# Side-chain swaps in a nanobody against an Enterococcus DUF960 protein

The target was a DUF960 domain-containing protein from Enterococcus: MFQNKGQRYVTKGVMDSLPVELQALCWNLIDQNSQKQLPLDYLQIFEFSTEKGNQKLVHRQEEPEERKEYLISPKLRLKSVSQKIWVIDSGEYQTMLLPEEY

The starting binder was a nanobody (VHH): QVQLQESGGGLVQPGSSLRLSCAASGFDFSKYPMHWVRQAPGKGPEWVSIIHPSGNYTNYATSVKGRFSISRDNPSKTLYLQMNSLRPEDSAVYYCARLLFSISGGYIYIGFDYRGQGTQVTVSS

Structure prediction before any mutation:
């Protein structure tokens, strides 16, 4: 899953709610795991939250079950967000979307 | 060996247009999202725009939406920024860049990889 073969799409909902730097981070984390040849679920889940002024991210998948937690410390000022993001591999293309847009 | 070379800036009047170019070498340009970032004197860097590797996704800072258009030509390894309806507040040195992500010990650091000298845009009445 998540071969570098297709086009990558981002919904208007994501464009309106998630800073572009955090969108790029999500793609980068998927690509790093793909380069390490880790088994990737077709659904990648990104949960952004704010914890006492810090930007937190949980990156997880269900099959195989994996969960990684990060604190994000950007050099550029980024607006902290609380937002769930899904990335789905549909085979020929990959889409970043809000869960309610599924 | 990564090199980015910006060009196309200049001194223009408000309402004018400019087209910036960024020539890339030393990496597989077609695989990377590319960004424009600008820095005015006495201010920190300001993100301007992104384009994905295929060109099928673009996004812009609120301050430039509707006026600026990012594009790329992967065969020539060139990134572009079309700037229309220029305003004095658009005056800055413009850089093309890639994002860098450093992941260590549960921490992620996000920054831009600036490799060129930038190109000066000055909008004055």
């Amino acid at each position: 899953m998540f071969q570098n073969k297709g086009q990558r799409y981002v919904t208007k909902g994501v464009m309106d709610s998630l800073p572009v730097e955090l969108q790029a981070l999500c793609w980068n984390l998927i690509d790093q795991n793909s380069q390490k040849q880790l088994p990737l679920d077709y659904l990648q889940i990104f949960e952004f939250s704010t914890e006492k002024g810090n930007q937190k991210l949980v990156h997880r998948q269900e099959e195989p079950e994996e969960r990684k937690e990060y604190l994000i410390s950007p050099k550029l000022r980024l607006k902290s967000v609380s937002q769930k993001i899904w990335v789905i591999d549909s085979g020929e293309y990959q889409t970043m979307l809000l869960p309610e847009e599924y | 060996q990564v090199q980015l070379q910006e060009s196309g800036g200049g001194l223009v009047q408000p309402g004018s247009s400019l087209r910036l170019s960024c020539a890339a070498s030393g990496f597989d340009f077609s695989k990377y999202p590319m960004h424009w970032v600008r820095q005015a004197p006495g201010k920190g860097p300001e993100w301007v725009s992104i384009i994905h590797p295929s060109g099928n996704y673009t996004n812009y800072a609120t301050s430039v939406k509707g006026r600026f258009s990012i594009s790329r030509d992967n065969p020539s390894k060139t990134l572009y920024l079309q700037m229309n309806s220029l305003r004095p507040e658009d005056s800055a040195v413009y850089y093309c860049a890639r994002l860098l992500f450093s992941i260590s010990g549960g921490y992620i650091y996000i920054g831009f990889d600036y490799r060129g000298q930038g190109t000066q845009v000055t909008v004055s009445s």

Residues are numbered sequentially along each chain, not by an antibody scheme. All structures and the effects of all swaps were computed rather than measured.

In the starting model, the binder's CDR3 loop lay along a target strand, with Gly106 and Ile108 making backbone hydrogen bonds to target Leu71 and, for Ile108, also Ser73. Binder Tyr107, Ile108, Tyr109 and Ile110 packed against that strand, while Leu99 and Phe101 rested on the target helix carrying Glu21, Ala24, Leu25 and Asn28. In CDR2, His52 met target Trp27, and Asn56 and Tyr57 reached the target segment from Gln7 to Val10. Binder Ile50 and the framework residue Trp47 covered target Val20.

Each step below was made on the best design so far and compared with it.

## CDR3 at the strand and CDR2 beside the helix

Step 1, I110K, was strongly disfavored by the calculation. Binder Ile110 had packed against target Ile72, one branched hydrocarbon against another, and the lysine variant could not be placed reliably on the target. A charged group gives up favorable contact with water when it enters a greasy patch, which may explain the result. Isoleucine stayed.

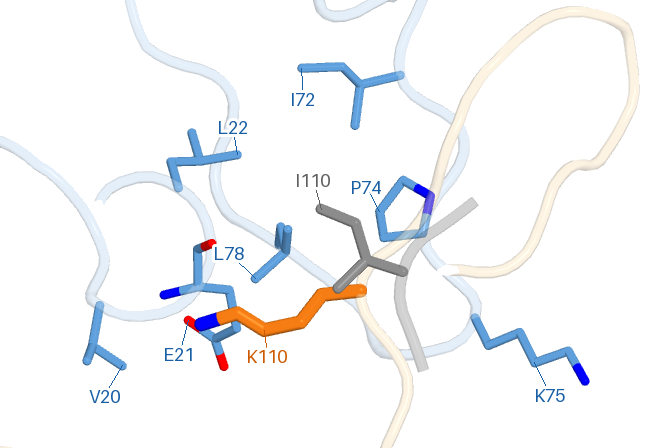
I110K is laid onto the earlier design's pose, with the old side chain gray, the new one orange and target residues, including Glu21, Leu22, Ile72 and Lys75, blue. Only one of the repeated predictions is pictured each time, with dashes for its possible hydrogen bonds; some don't hold up in repeat predictions, and the text doesn't count them.

In step 2, H52N left predicted binding about the same. Binder His52 had leaned on target Trp27, whereas the smaller asparagine found no lasting partner. The contact between binder Ile110 and target Ile72 also dropped out, so neither contact seemed essential in this pose. The swap was not adopted here.

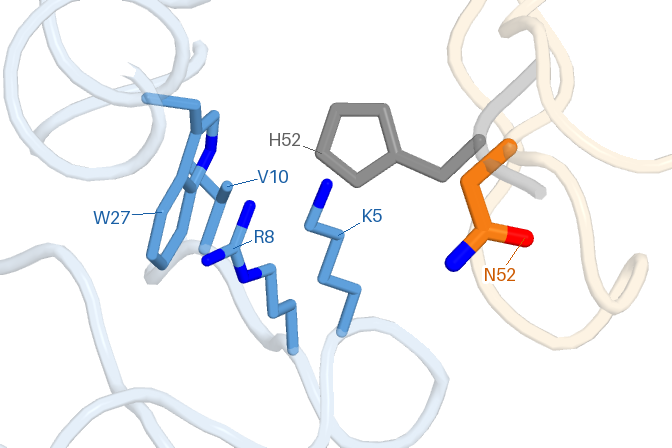
H52N is shown with target Lys5, Arg8, Val10 and Trp27.

Step 3, I110E, gave a far poorer predicted binder. Glutamate replaced the side chain that had met target Ile72, and the model no longer settled on a trustworthy arrangement. Since both signs of charge fared badly, the likely problem was putting any charge in place of a hydrophobic group. The starting design remained the best so far.

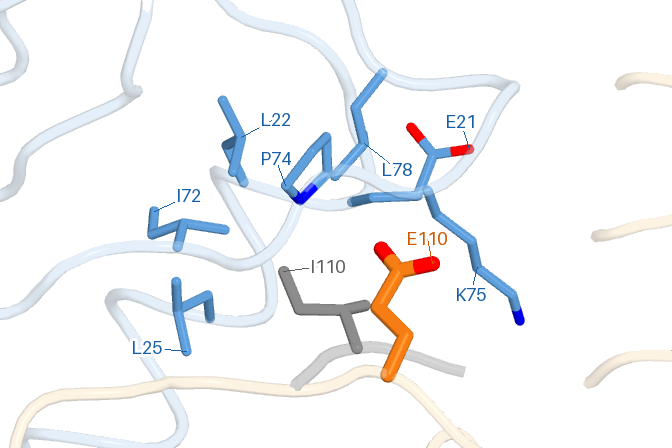
I110E is shown among target Glu21, Leu22, Leu25, Ile72 and Leu78.

With I108F in step 4, the modelled interaction got much weaker. Binder Ile108 had nestled among target Leu25, Tyr70 and Ile72 while its backbone bonded to Leu71 and Ser73. Phenylalanine left the binding geometry uncertain and was dropped. It is hydrophobic too, but its broad, rigid ring probably fitted poorly where backbone pairing held the chains close.

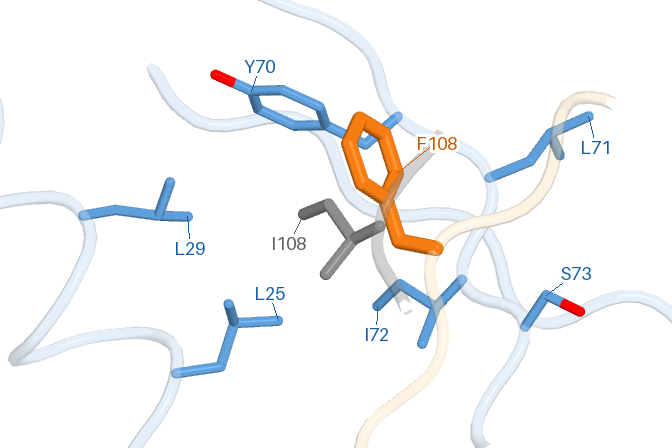
I108F is laid onto the earlier design's pose, beside target Leu25, Tyr70, Leu71, Ile72 and Ser73.

Step 5, T58Q, made no appreciable difference to the calculation. Neither threonine nor the longer glutamine held a contact with the target from this CDR2 position, so exchanging one polar group for another apparently mattered little. Threonine was retained.

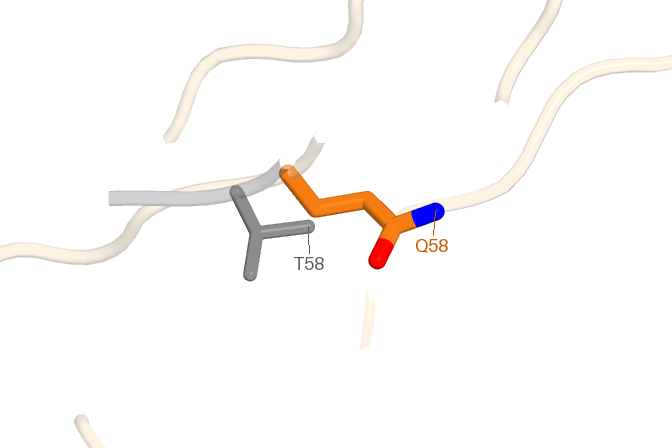
T58Q is shown with no target residue near enough to be drawn.

## The helix face and the edge of CDR2

F101R, in step 6, was predicted to weaken binding greatly. The ring of binder Phe101 had lain across target Ala24, Leu25 and Asn28, and the arginine variant had no dependable pose. A small residue such as alanine leaves room on a helix for a flat ring, and a flexible, charged chain was probably a poor substitute. Phenylalanine stayed.

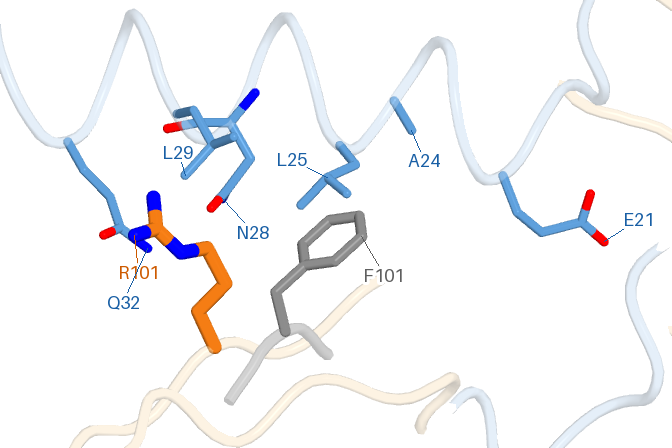
F101R is laid onto the earlier design's pose, facing target Ala24, Leu25, Asn28 and Gln32.

Step 7, L99R, was disfavored by the calculation and set aside. Binder Leu99 had packed against target Glu21. Arginine might look like a natural partner for that glutamate, but the model gave no convincing placement, and so no evidence of a salt bridge. Glutamate also has a hydrocarbon stem, which a compact leucine may have suited better.

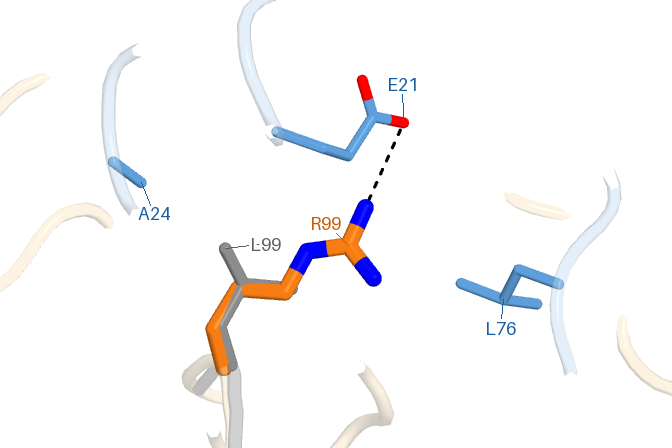
L99R is shown with target Glu21, Ala24 and Leu76.

After S54G in step 8, the modelled interaction was essentially unchanged. Binder Ser54 had made no persistent contact, and glycine only grazed target Gly6. Removing a side chain gives a loop more freedom, but that brought no evident benefit, and serine was kept.

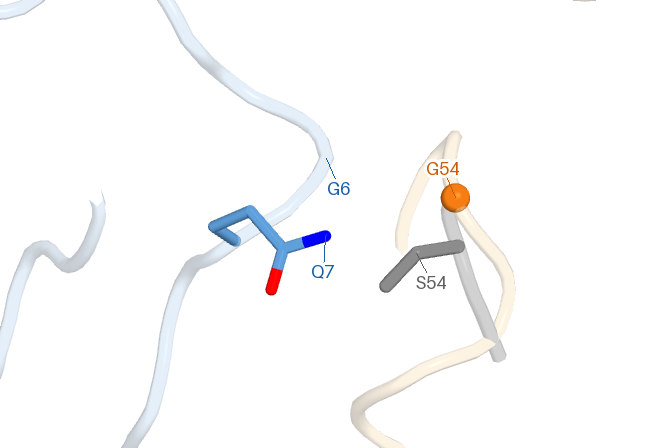
S54G is shown next to target Gly6 and Gln7.

Step 9, F112E, was predicted to strengthen binding greatly, and the variant became the best design so far. Binder Phe112 had only brushed target Glu21. Its replacement put a negative charge near that same glutamate, normally a repulsive pairing, so the local contact does not explain the gain. Elsewhere, binder Asn56 gained backbone hydrogen bonds with target Gln7 and Arg8. Better seating of CDR2 may have contributed indirectly.

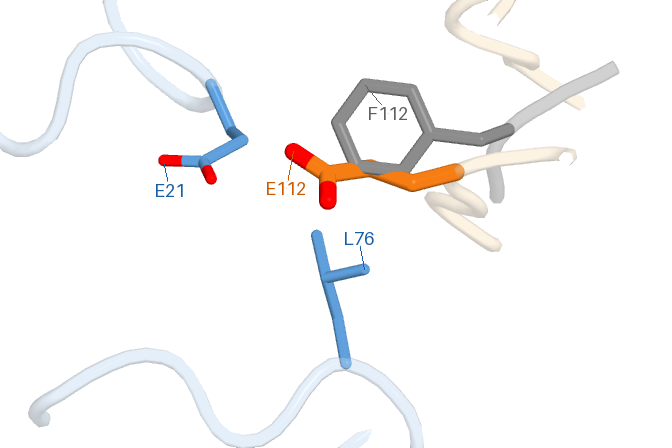
F112E is shown with target Glu21 and Leu76.

## Hydrophobic contacts around target Ile72 and Val20

Step 10 added I108L to the design carrying F112E and produced a poorer predicted binder. Leucine preserved the backbone bonds to target Leu71 and Ser73 and the packing on Leu25 and Tyr70, but lost Ile72. Binder Glu112 also ceased to lie close to target Glu21. Leucine matches isoleucine in size but branches one carbon farther out, which suggests that this site was sensitive to shape. Isoleucine was retained.

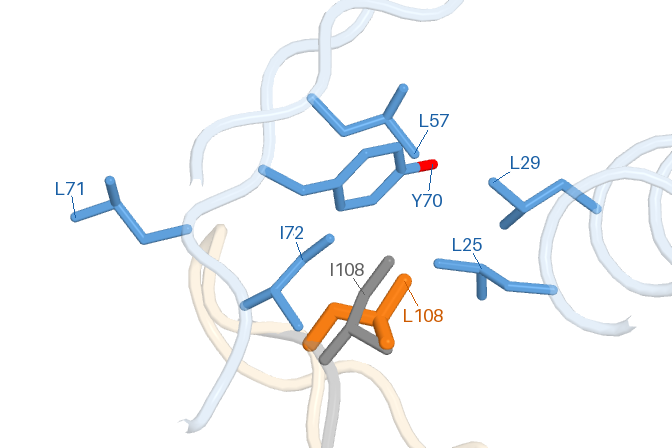
I108L is shown among target Leu25, Leu29, Tyr70, Leu71 and Ile72.

The calculation disfavored I110W in step 11. Binder Ile110 had been touching target Ile72 and Leu76. Tryptophan spread over target Glu21, Leu22, Ile72, Lys75 and Leu78 and hydrogen-bonded with Ser73. Farther away, binder Trp47 moved from target Val20 to Arg77, and binder His52 and Asn56 lost their links to Trp27 and Gln7, respectively. The bulky ring may have won its contacts at the expense of the overall fit, and it was not kept.

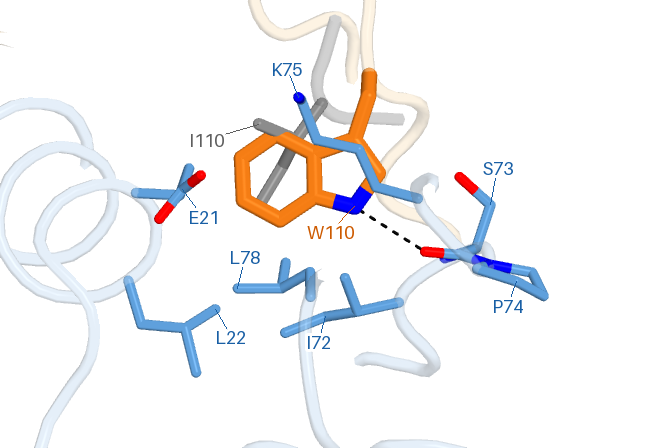
I110W is shown with target Glu21, Leu22, Ile72, Ser73, Lys75 and Leu78.

In step 12, I50M weakened the modelled interaction. Binder Ile50 had made only glancing contact with target Val20 and Ala24, and methionine packed more fully on Val20. However, binder Asn56 lost its backbone bonds to target Gln7 and Arg8, along with its packing on Arg8. The longer side chain may have nudged CDR2 out of place. Isoleucine stayed.

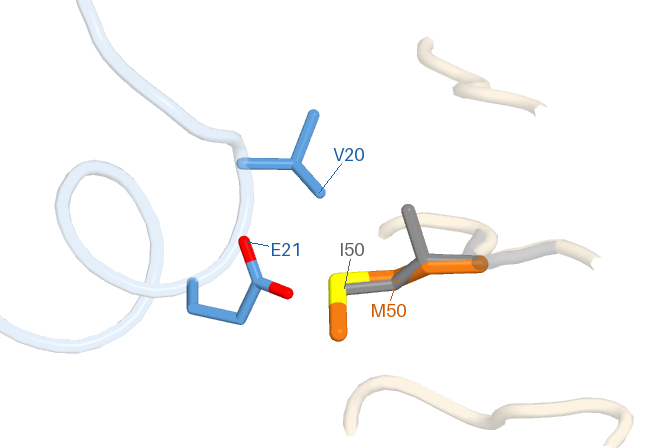
I50M is shown near target Val20 and Glu21, with the old binder laid onto the new pose.

## The flanks at target Arg8 and Leu71

Step 13, N56H, was predicted to weaken binding and was discarded. Binder Asn56 had bonded through its backbone to target Gln7 and Arg8 and packed on Arg8, whereas histidine held no stable contact. Among other rearrangements, binder Tyr57 lost its hydrogen bond to target Gln23. Asparagine readily adopts turn conformations, so it may have helped present the backbone: even main-chain bonds can depend on the side chain.

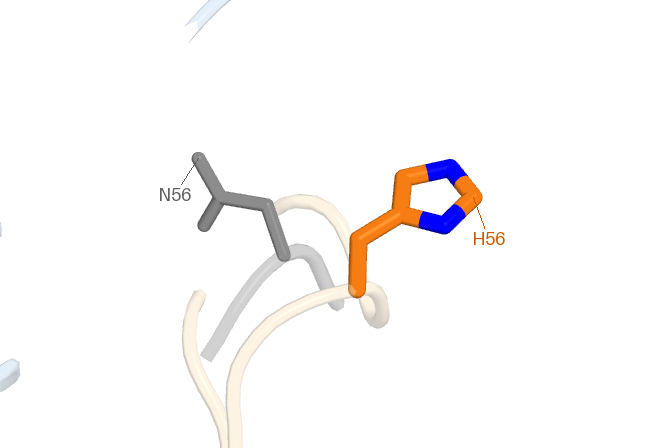
N56H is shown with the old binder laid onto the new pose and no target residue within drawing range.

Y107F, in step 14, made a poorer predicted binder. Both rings packed against target Leu71, and the contacts offer no explanation for the difference. The swap removed only a hydroxyl group, which might have suited a partly exposed position. Tyrosine remained.

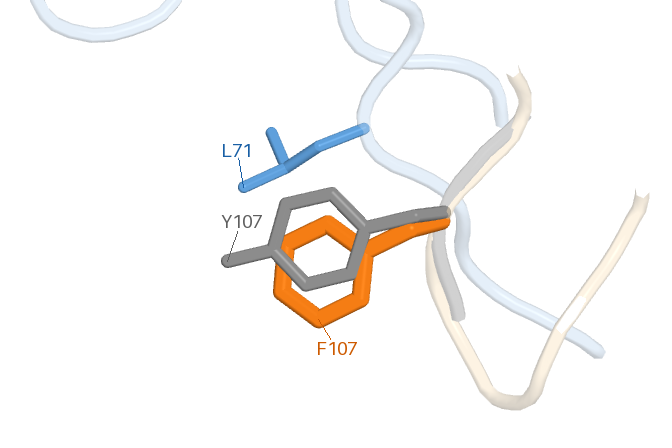
Y107F is shown against target Leu71.

Step 15, Y57S, was neither favored nor disfavored to any clear degree. Binder Tyr57 had packed on target Arg8 and Val10 and hydrogen-bonded to Gln23, while serine touched Met15 instead. Binder Asn56 lost backbone bonds and Trp47 left target Val20, but binder Pro33, Trp47 and Ile50 picked up target Ala24, Arg77 and Glu21, respectively. These gains may have offset the losses. The design with F112E alone remained the best so far.

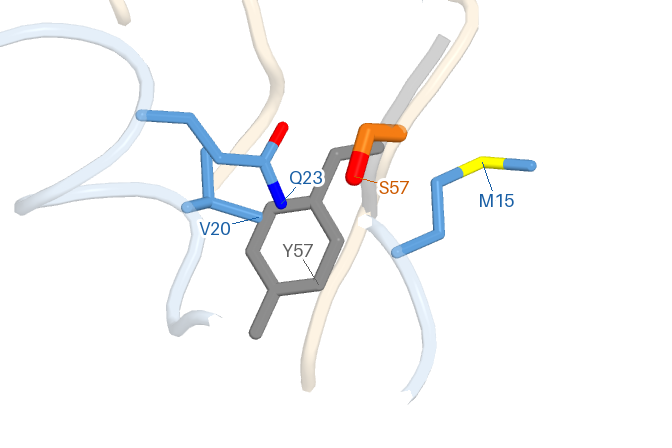
Y57S is shown with target Met15, Val20 and Gln23, with the old binder laid onto the new pose.

## CDR1 and CDR2 at the target's N-terminal segment

With K31R in step 16, the modelled interaction got stronger, and the swap was carried forward alongside F112E. Lys31, in the binder's CDR1, had no regular partner. Arginine packed against target Lys5 and Arg8 and hydrogen-bonded to the backbone of Gly6. Its flat guanidinium group offers several hydrogen-bond donors, which perhaps outweighed the nearby positive charge of target Arg8.

The pose shifted as well, so the gain may not have been purely local. Binder Pro33 met target Val20 and Ala24, binder Trp47 traded Val20 for Arg77, and binder His52 and Asn56 lost their links to target Trp27 and Gln7.

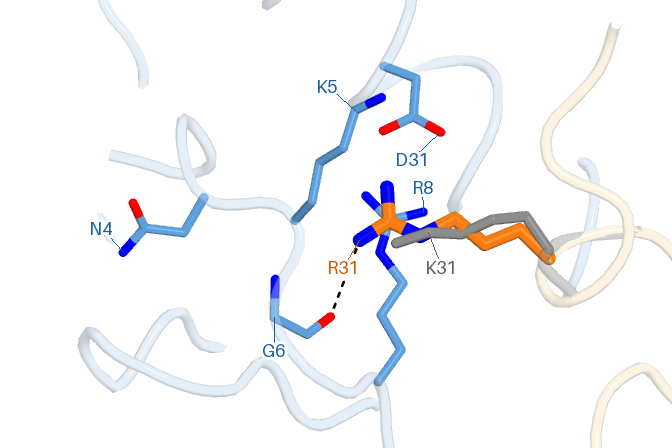
K31R is shown with target Asn4, Lys5, Gly6, Arg8 and Asp31, with the old binder laid onto the new pose.

Step 17 applied H52N to the K31R/F112E design, where it was favored by the calculation and kept. Binder His52 had by then been packing on target Met15 and Val20 and hydrogen-bonding to Gln23, whereas asparagine merely skimmed Arg8. The pose moved again: binder Trp47 returned to target Val20, and binder Asn56 bonded to Gly6 and Gln7, while binder Arg31 gave up its bond to Gly6 and its contact with Arg8.

The smaller side chain plausibly helped by letting its neighbors settle. The same swap had been neutral in step 2, so its predicted value depended on the rest of the sequence.

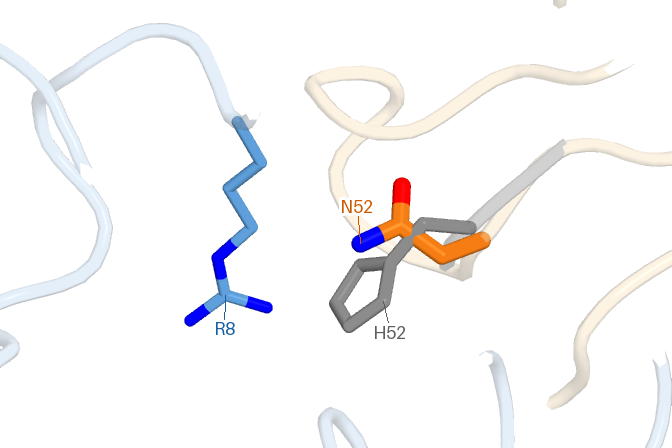
H52N is shown beside target Arg8, with the old binder laid onto the new pose.

## The whole interface

The best design overall was K31R/H52N/F112E, a far better predicted binder than the start, with a confidently modelled interface.

Its sequence was: QVQLQESGGGLVQPGSSLRLSCAASGFDFSRYPMHWVRQAPGKGPEWVSIINPSGNYTNYATSVKGRFSISRDNPSKTLYLQMNSLRPEDSAVYYCARLLFSISGGYIYIGEDYRGQGTQVTVSS

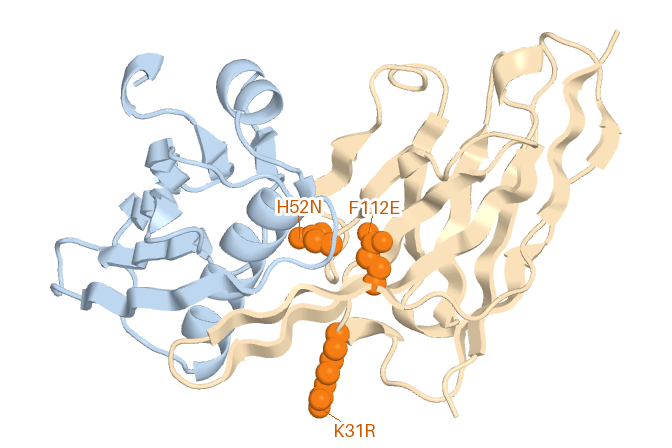
The final complex is shown with the target pale blue, the binder pale orange and the side chains changed by K31R/H52N/F112E as orange spheres.

Against this target, the predictions favored a CDR3 that paired its backbone with target Leu71 and Ser73 and presented well-fitted hydrophobic side chains. On the binder, that meant isoleucine at 108 among target Leu25, Tyr70 and Ile72, isoleucine at 110 against Ile72, and tyrosine at 107 over Leu71. On the target helix, they favored the aromatic ring of binder Phe101 across Ala24, Leu25 and Asn28, and the aliphatic Leu99 against Glu21.

The other side of the favored interface was more polar. Binder Asn56 hydrogen-bonded along target Gly6 to Arg8, binder Tyr57 and Asn59 bonded to target Gln23, and binder Trp47 covered target Val20. Binder positions 54, 57 and 58 each tolerated the one alternative tried. The calculation preferred glutamate at 112, arginine at 31 and, with those two present, asparagine at 52, although direct contacts in the final model explain little of their benefit.

The predictions argued against charged residues at binder position 110 and arginine at 99 or 101. They also disfavored large rings at 108 and 110, methionine at 50, histidine at 56, and even the conservative swaps I108L and Y107F. Extra contacts at one residue were a poor guide, so a swap is best judged by how the whole modelled interface responds.